The target is a tail assembly chaperone.

Target sequence: MSDTGYTLKIGDRSWVLADAEETAQAVPARVFRRAARIAQSGESADFAQVEVMFSMLEAAAPVDAVEALEGLPMVRVAEIFRQWMEYKPDGKGASLGE

Starting binder: SKEEKVERVVRKLGLFFKIMTEQVVSYFIAEGKKKDEEQLKKVLERIYELQKKTLEQFMEDKEVIEKALKKSRKIQEEVLEEFRKAN

The predicted pose of the binder on its target:
Amino acid sequence: MSDTGYTLKIGDRSWVLADAEETAQAVPARVFRRAARIAQSGESADFAQVEVMFSMLEAAAPVDAVEALEGLPMVRVAEIFRQWMEYKPDGKGASLGE
Amino acid sequence: SKEEKVERVVRKLGLFFKIMTEQVVSYFIAEGKKKDEEQLKKVLERIYELQKKTLEQFMEDKEVIEKALKKSRKIQEEVLEEFRKAN
């Protein structure tokens, strides 16, 4: 397992998530199709924002991690999303940005 | 530092929304003549609003948010040109 990446901890379980930047470059088309449907809908921006968070996390996390996330209060999911987005990767993968 | 965290968030969200924008345009092009430019513009505007709302969760600095959104508008204009060329 890579020892780089944001570590998601829920209870006694933990997972290392793919970095958000790398995730965006490799995300499956179905994630972007979901995001496009959200963008086309007339739903409120608050609901669309929740779908964006889960769309990004689903692309970075294994299925059992996503299932665990779905069991959390939304305030906890938003906090996890913030931590993941703010995460500073070890060296190489992120530091080559300008 | 706090400034470094802000820069990472802006960059990561910027990349995500850039790719989302590019994929939406590719989807519209792939659907051919069934999709029109007016519908694409509406979708792009909603993507812009989503990026703005998402950035607002991470930072209060309006100048940083506005600068990131200016980059998104430039990308949107570029992909609209790609759509027009494909039609």

Nothing here was measured: every structure and every effect on binding is a computed prediction.

The binder's E60 sits in a loop and makes no lasting contact with the target. Does E60K tighten or loosen the modelled complex?

Prediction: Neither; the complex is about as tight as before. The lysine also finds no steady partner, which probably explains why reversing the charge matters so little. The starting binder remains the best design so far.

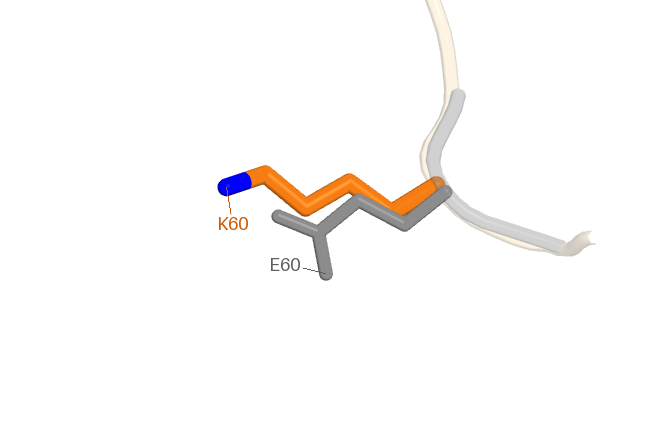
E60K, with the old side chain in gray and the new in orange; target residues, otherwise blue, are too distant to appear. Dashes in these pictures mark polar contacts in a single prediction; the text counts only contacts that most of the models share.

K53, in the binder's second helix, rests against target A45 and makes a backbone hydrogen bond with target Q49. If K53G were made, would binding suffer?

Prediction: No, it should hold steady. Glycine only grazes Q49, so the lysine's contacts appear dispensable.

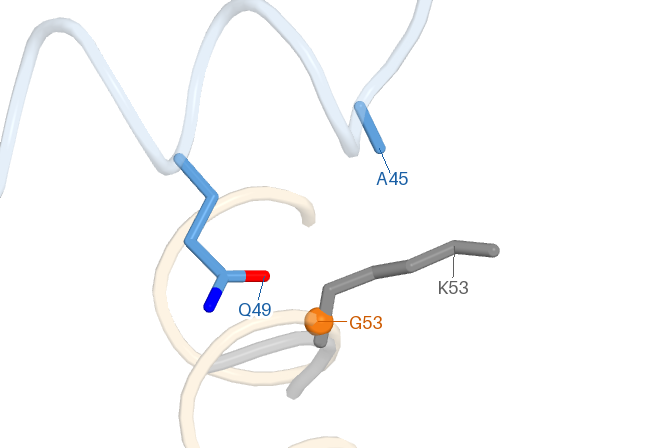
K53G beside target A45 and Q49.

V9, in the binder's first helix, lies against target M85 and E86. Would one anticipate V9W binding less well than the best design so far?

Prediction: Yes, weaker binding is anticipated. The variant cannot be placed reliably on the target, perhaps because tryptophan is too bulky for the space valine fills.

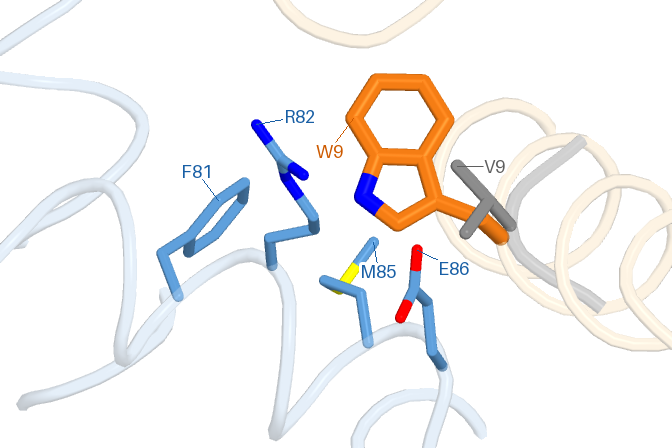
V9W with target F81, R82, M85 and E86.

R46, in the binder's second helix, touches target A39. What would you expect from R46K?

Prediction: Expect roughly unchanged binding. Lysine keeps the A39 contact, and one long, positive side chain seems able to stand in for another.

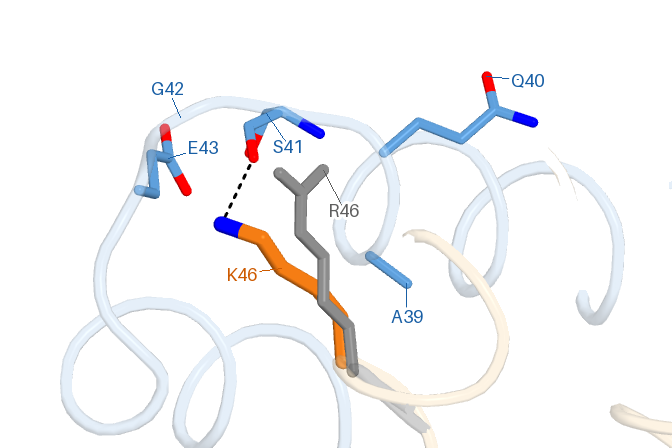
R46K beside target residues A39 through E43.

In the binder's first helix, F16 touches target A24, F32, V52 and M56, while I19 touches target A24, Q25 and F32. Is a variant with F16V and I19V a stronger binder than the best design so far, or a weaker one?

Prediction: A weaker one, with no dependable bound arrangement. The shorter valines probably cannot fill this largely hydrophobic surface, though the two mutations' effects cannot be separated.

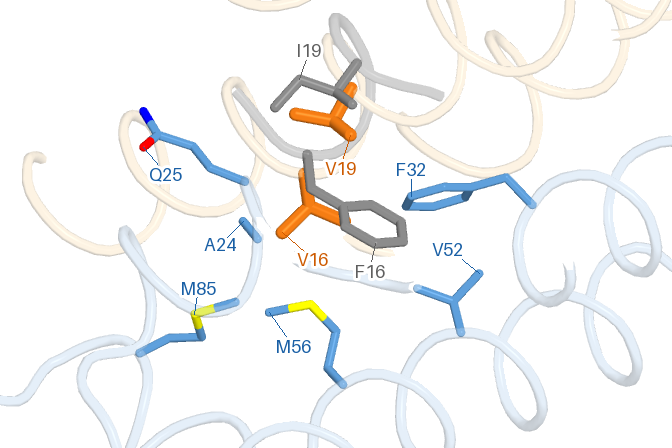
F16V and I19V with target A24, Q25, F32, V52, M56 and M85.

Return to the binder's V9, against target M85 and E86. Does V9H tighten or loosen the modelled complex?

Prediction: It loosens the complex, and the binder's placement becomes uncertain. Histidine is more polar than tryptophan, but both carry rings, which suggests that this site prefers something compact.

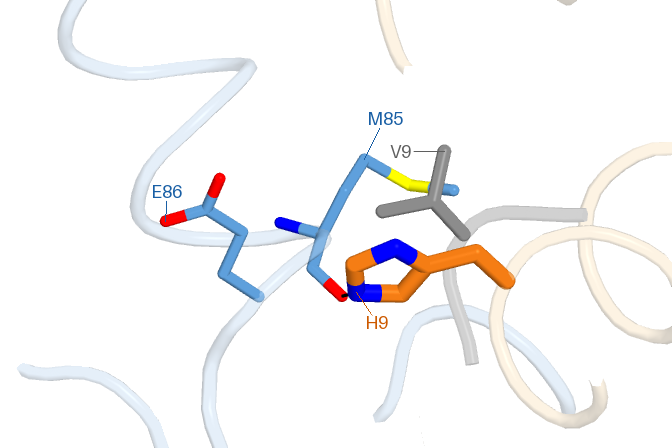
V9H beside target M85 and E86.

K12, in the binder's first helix, forms a salt bridge with target D19, touches A20 and M85, and hydrogen-bonds to the target backbone at M85 and Y87. Would binding suffer with K12R?

Prediction: No, it should hold steady. Arginine keeps the backbone bonds and pairs with target E21 instead, apparently a fair exchange, although binder L15 and I19 lose touch with target A24.

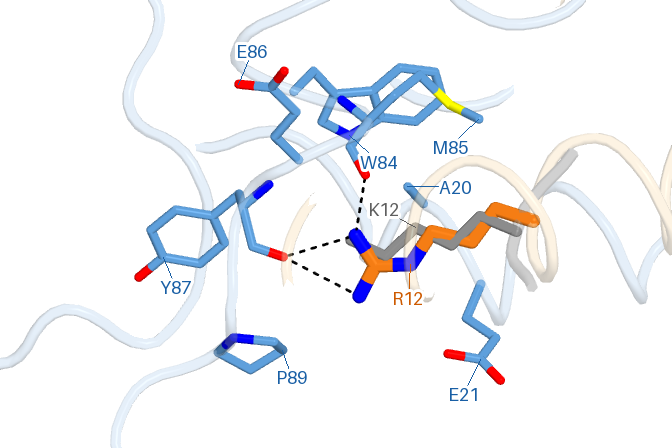
K12R among target A20, E21, M85, Y87 and their neighbours.

I47, in the binder's second helix, leans on target A39. Would one anticipate I47L binding less well than the best design so far, still the starting sequence?

Prediction: No; one would anticipate better binding. Leucine still touches A39, while binder F16 gains contacts with target A20, T23 and W84. The new shape may let the binder settle differently. I47L is carried forward.

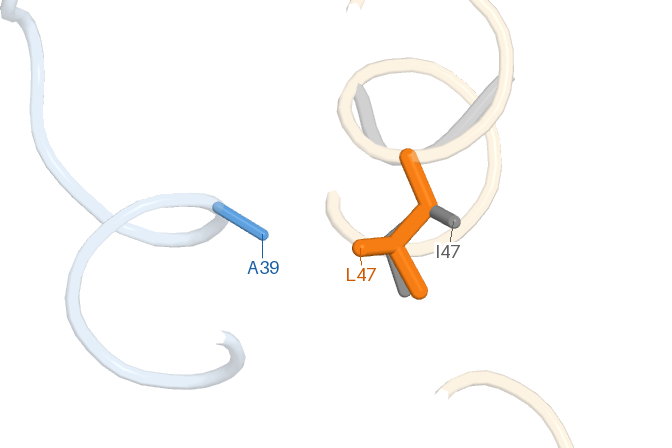
I47L beside target A39.

The binder's V9 still sits against target M85 and E86. What would you expect from V9E?

Prediction: Expect much weaker binding. No reliable bound structure emerges. Like tryptophan and histidine, glutamate is larger than valine, and it probably pays a further price for bringing negative charge beside the nonpolar M85 and acidic E86.

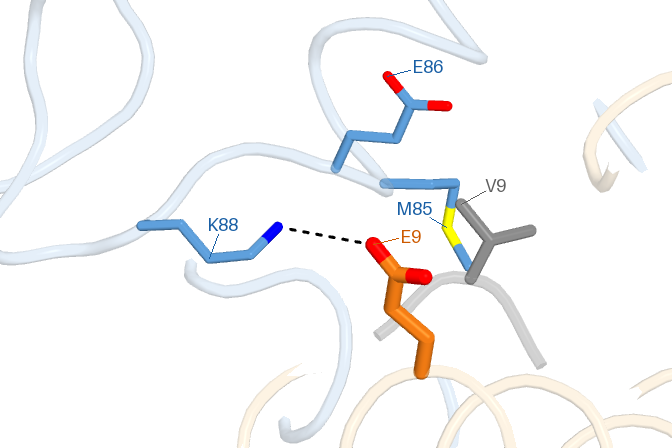
V9E with target M85, E86 and K88.

The binder's loop residues K34 and E60 both lack steady target contacts. Which better describes the variant combining K34I and E60K: stronger than the best design so far, or weaker?

Prediction: A stronger binder. I34 makes no lasting contact, and K60 touches target R82 despite their like charges. Binder R8, F16 and F28 gain contacts with target Y87, M85 and A36 respectively, while the second helix loses some. E60K alone was neutral in the starting binder, so K34I or the combination may be responsible, but the contacts do not show how. Both mutations are kept.

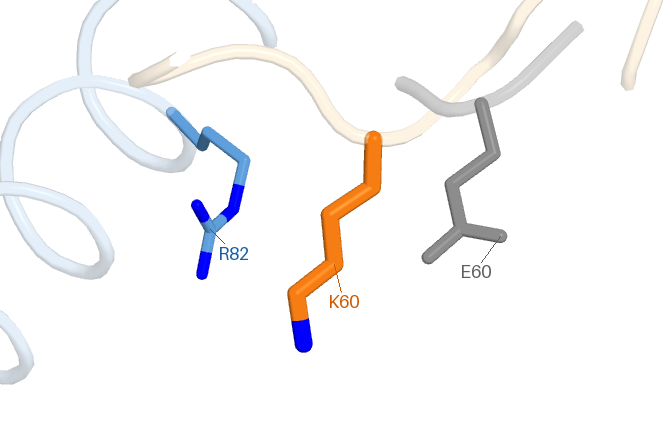
E60K near target R82, with the earlier binder superimposed on the new pose.

F28, in the binder's first helix, lies against target A36 and Q40. Does F28L tighten or loosen the modelled complex?

Prediction: It tightens the complex. Leucine keeps both partners. Binder Q23 gains a hydrogen bond to the backbone of target V27, and binder Y27 and V43 reach target A36 and A39, although binder M20 leaves target A35. A smaller hydrophobic side chain may let the binder nestle against this alanine-rich helix. F28L joins the best design so far.

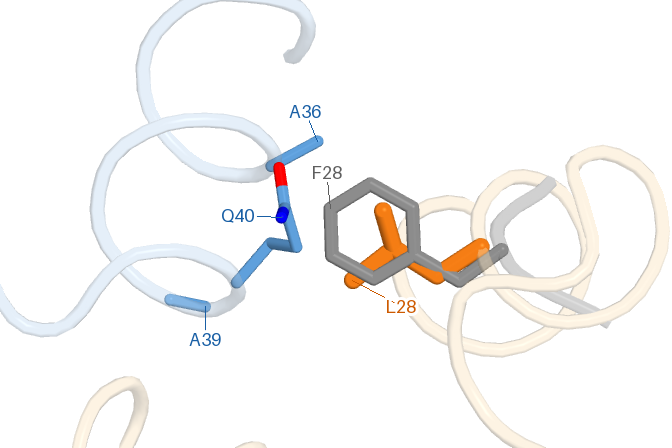
F28L with target A36, A39 and Q40.

The binder's L47 rests on target A39. If L47V were made, would binding suffer?

Prediction: No, it should hold steady. Valine only brushes A39, and contacts shift elsewhere, with binder F16 and I19 reaching target F32, perhaps in compensation. Leucine stays.

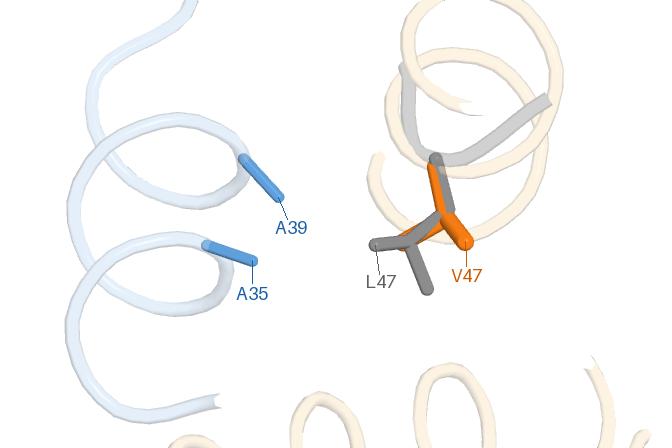
L47V beside target A35 and A39.

In the binder's first helix, R11 forms a salt bridge with target E21, and L13 touches target M85. Would one anticipate weaker binding from R11H and L13R together?

Prediction: Yes, far weaker binding is anticipated. H11 replaces the salt bridge with a hydrogen bond, R13 scarcely reaches target F81 and M85, and binder K12 loses its bridge to target D19. Lost charge pairing, a new charge beside a hydrophobic patch, or both could be responsible.

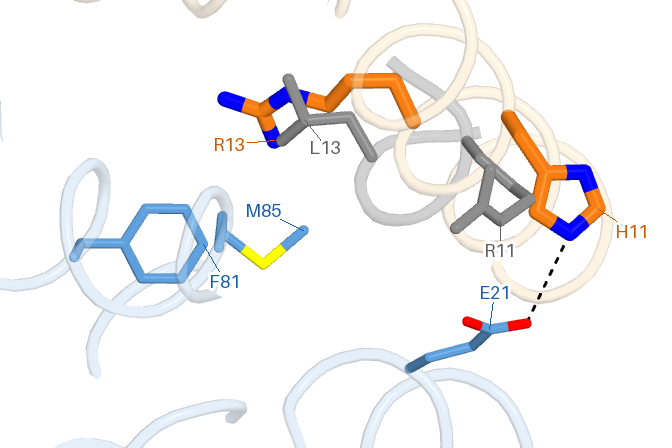
R11H and L13R with target E21, F81 and M85.

K5, in the binder's first helix, touches target E86. F58, in its second, is surrounded by target Q49, V50, M53, M74, A78 and F81. What would you expect from K5L with F58Y?

Prediction: Expect much weaker binding. Y58 keeps the same neighbours and L5 adds target A94 and L96, while binder Q23 loses its bond to target V27. These contacts hardly explain so large a drop. Burying tyrosine's hydroxyl in a mostly nonpolar pocket could be costly, but neither mutation is tested alone.

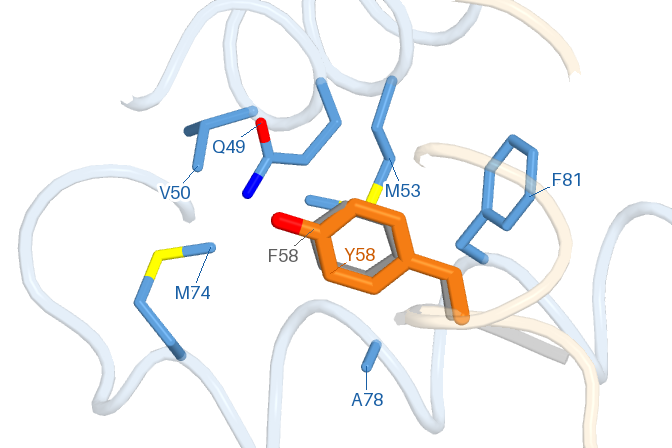
F58Y among target Q49, V50, M53, M74, A78 and F81.

The binder's R46 now touches target A39 and G42 and hydrogen-bonds to the target backbone at A39 and Q40. Is the R46M variant stronger than the best design so far, or weaker?

Prediction: Weaker. Methionine preserves the packing but loses the hydrogen bonds. Since lysine was tolerated earlier, the end of this target helix probably favors a positive group that can approach its backbone carbonyls.

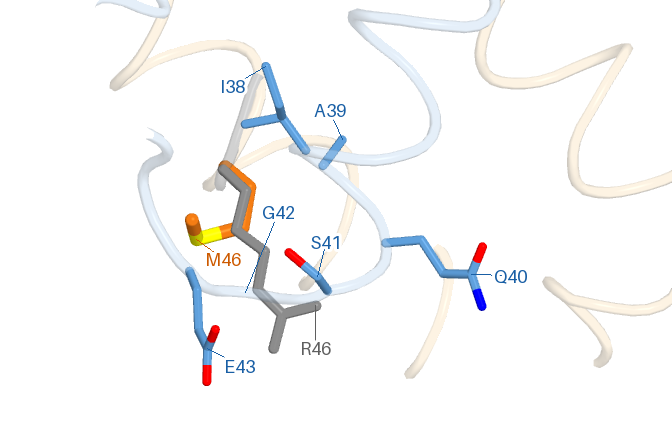
R46M beside target residues I38 through E43.

Consider again the binder's L47, against target A39. Does L47T tighten or loosen the modelled complex?

Prediction: Neither; it is about as tight as before, and leucine is retained. Threonine, like valine, just skims A39. The position seems tolerant in this design, so leucine's earlier advantage over isoleucine implies no simple rule about size or branching.

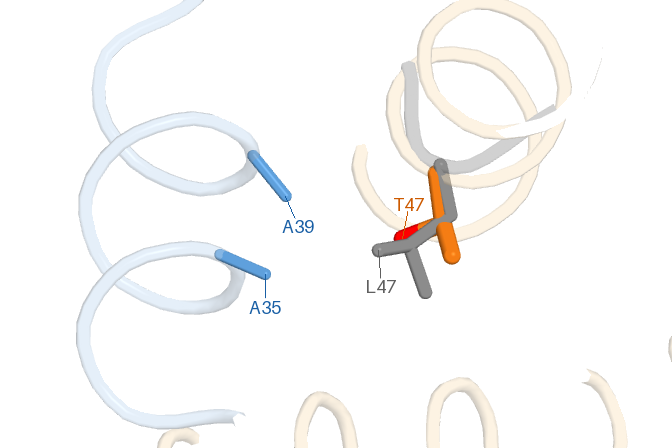
L47T beside target A35 and A39.

M59, in the loop after the binder's second helix, lies against target F81 and R82. If M59D were made, would binding suffer?

Prediction: Yes, binding is expected to suffer greatly. Aspartate forms a salt bridge with R82 but gives up F81, and binder R8, R11 and K12 also lose contacts. The new charge pair apparently cannot replace methionine's packing against an aromatic ring.

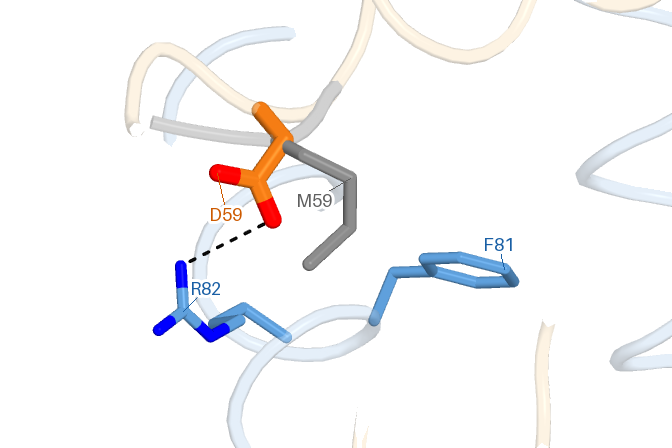
M59D with target F81 and R82.

The best design overall carries F28L, K34I, I47L and E60K, and is predicted to bind far better than the starting binder, with a confidently modelled interface.

Final sequence: SKEEKVERVVRKLGLFFKIMTEQVVSYLIAEGKIKDEEQLKKVLERLYELQKKTLEQFMKDKEVIEKALKKSRKIQEEVLEEFRKAN

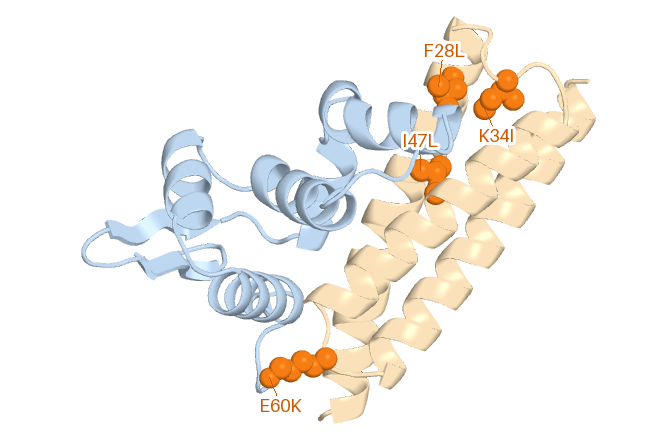
The final complex, with the target in pale blue, the binder in pale orange and the mutated side chains as orange spheres.

What, then, does this target want from a binder? The predictions favor well-fitted hydrophobic side chains: a compact valine at binder position 9 against target M85, leucine rather than phenylalanine at 28 against target A36, and methionine at 59 against target F81. Paired mutations suggest, less directly, keeping the binder's L13, F16, I19 and F58, along with K5 and R11.

Around this packing, the predictions favor long, positive side chains at binder position 12, near target D19 and E21, and at 46, near the backbone of target A39 and Q40. Leucine suits binder position 47, with valine and threonine tolerated, while I34 and K60 are supported only as a pair. The changes to avoid are rings or negative charge at position 9, loss of the hydrogen-bond donor at 46, and trading hydrophobic packing at 59 for a salt bridge.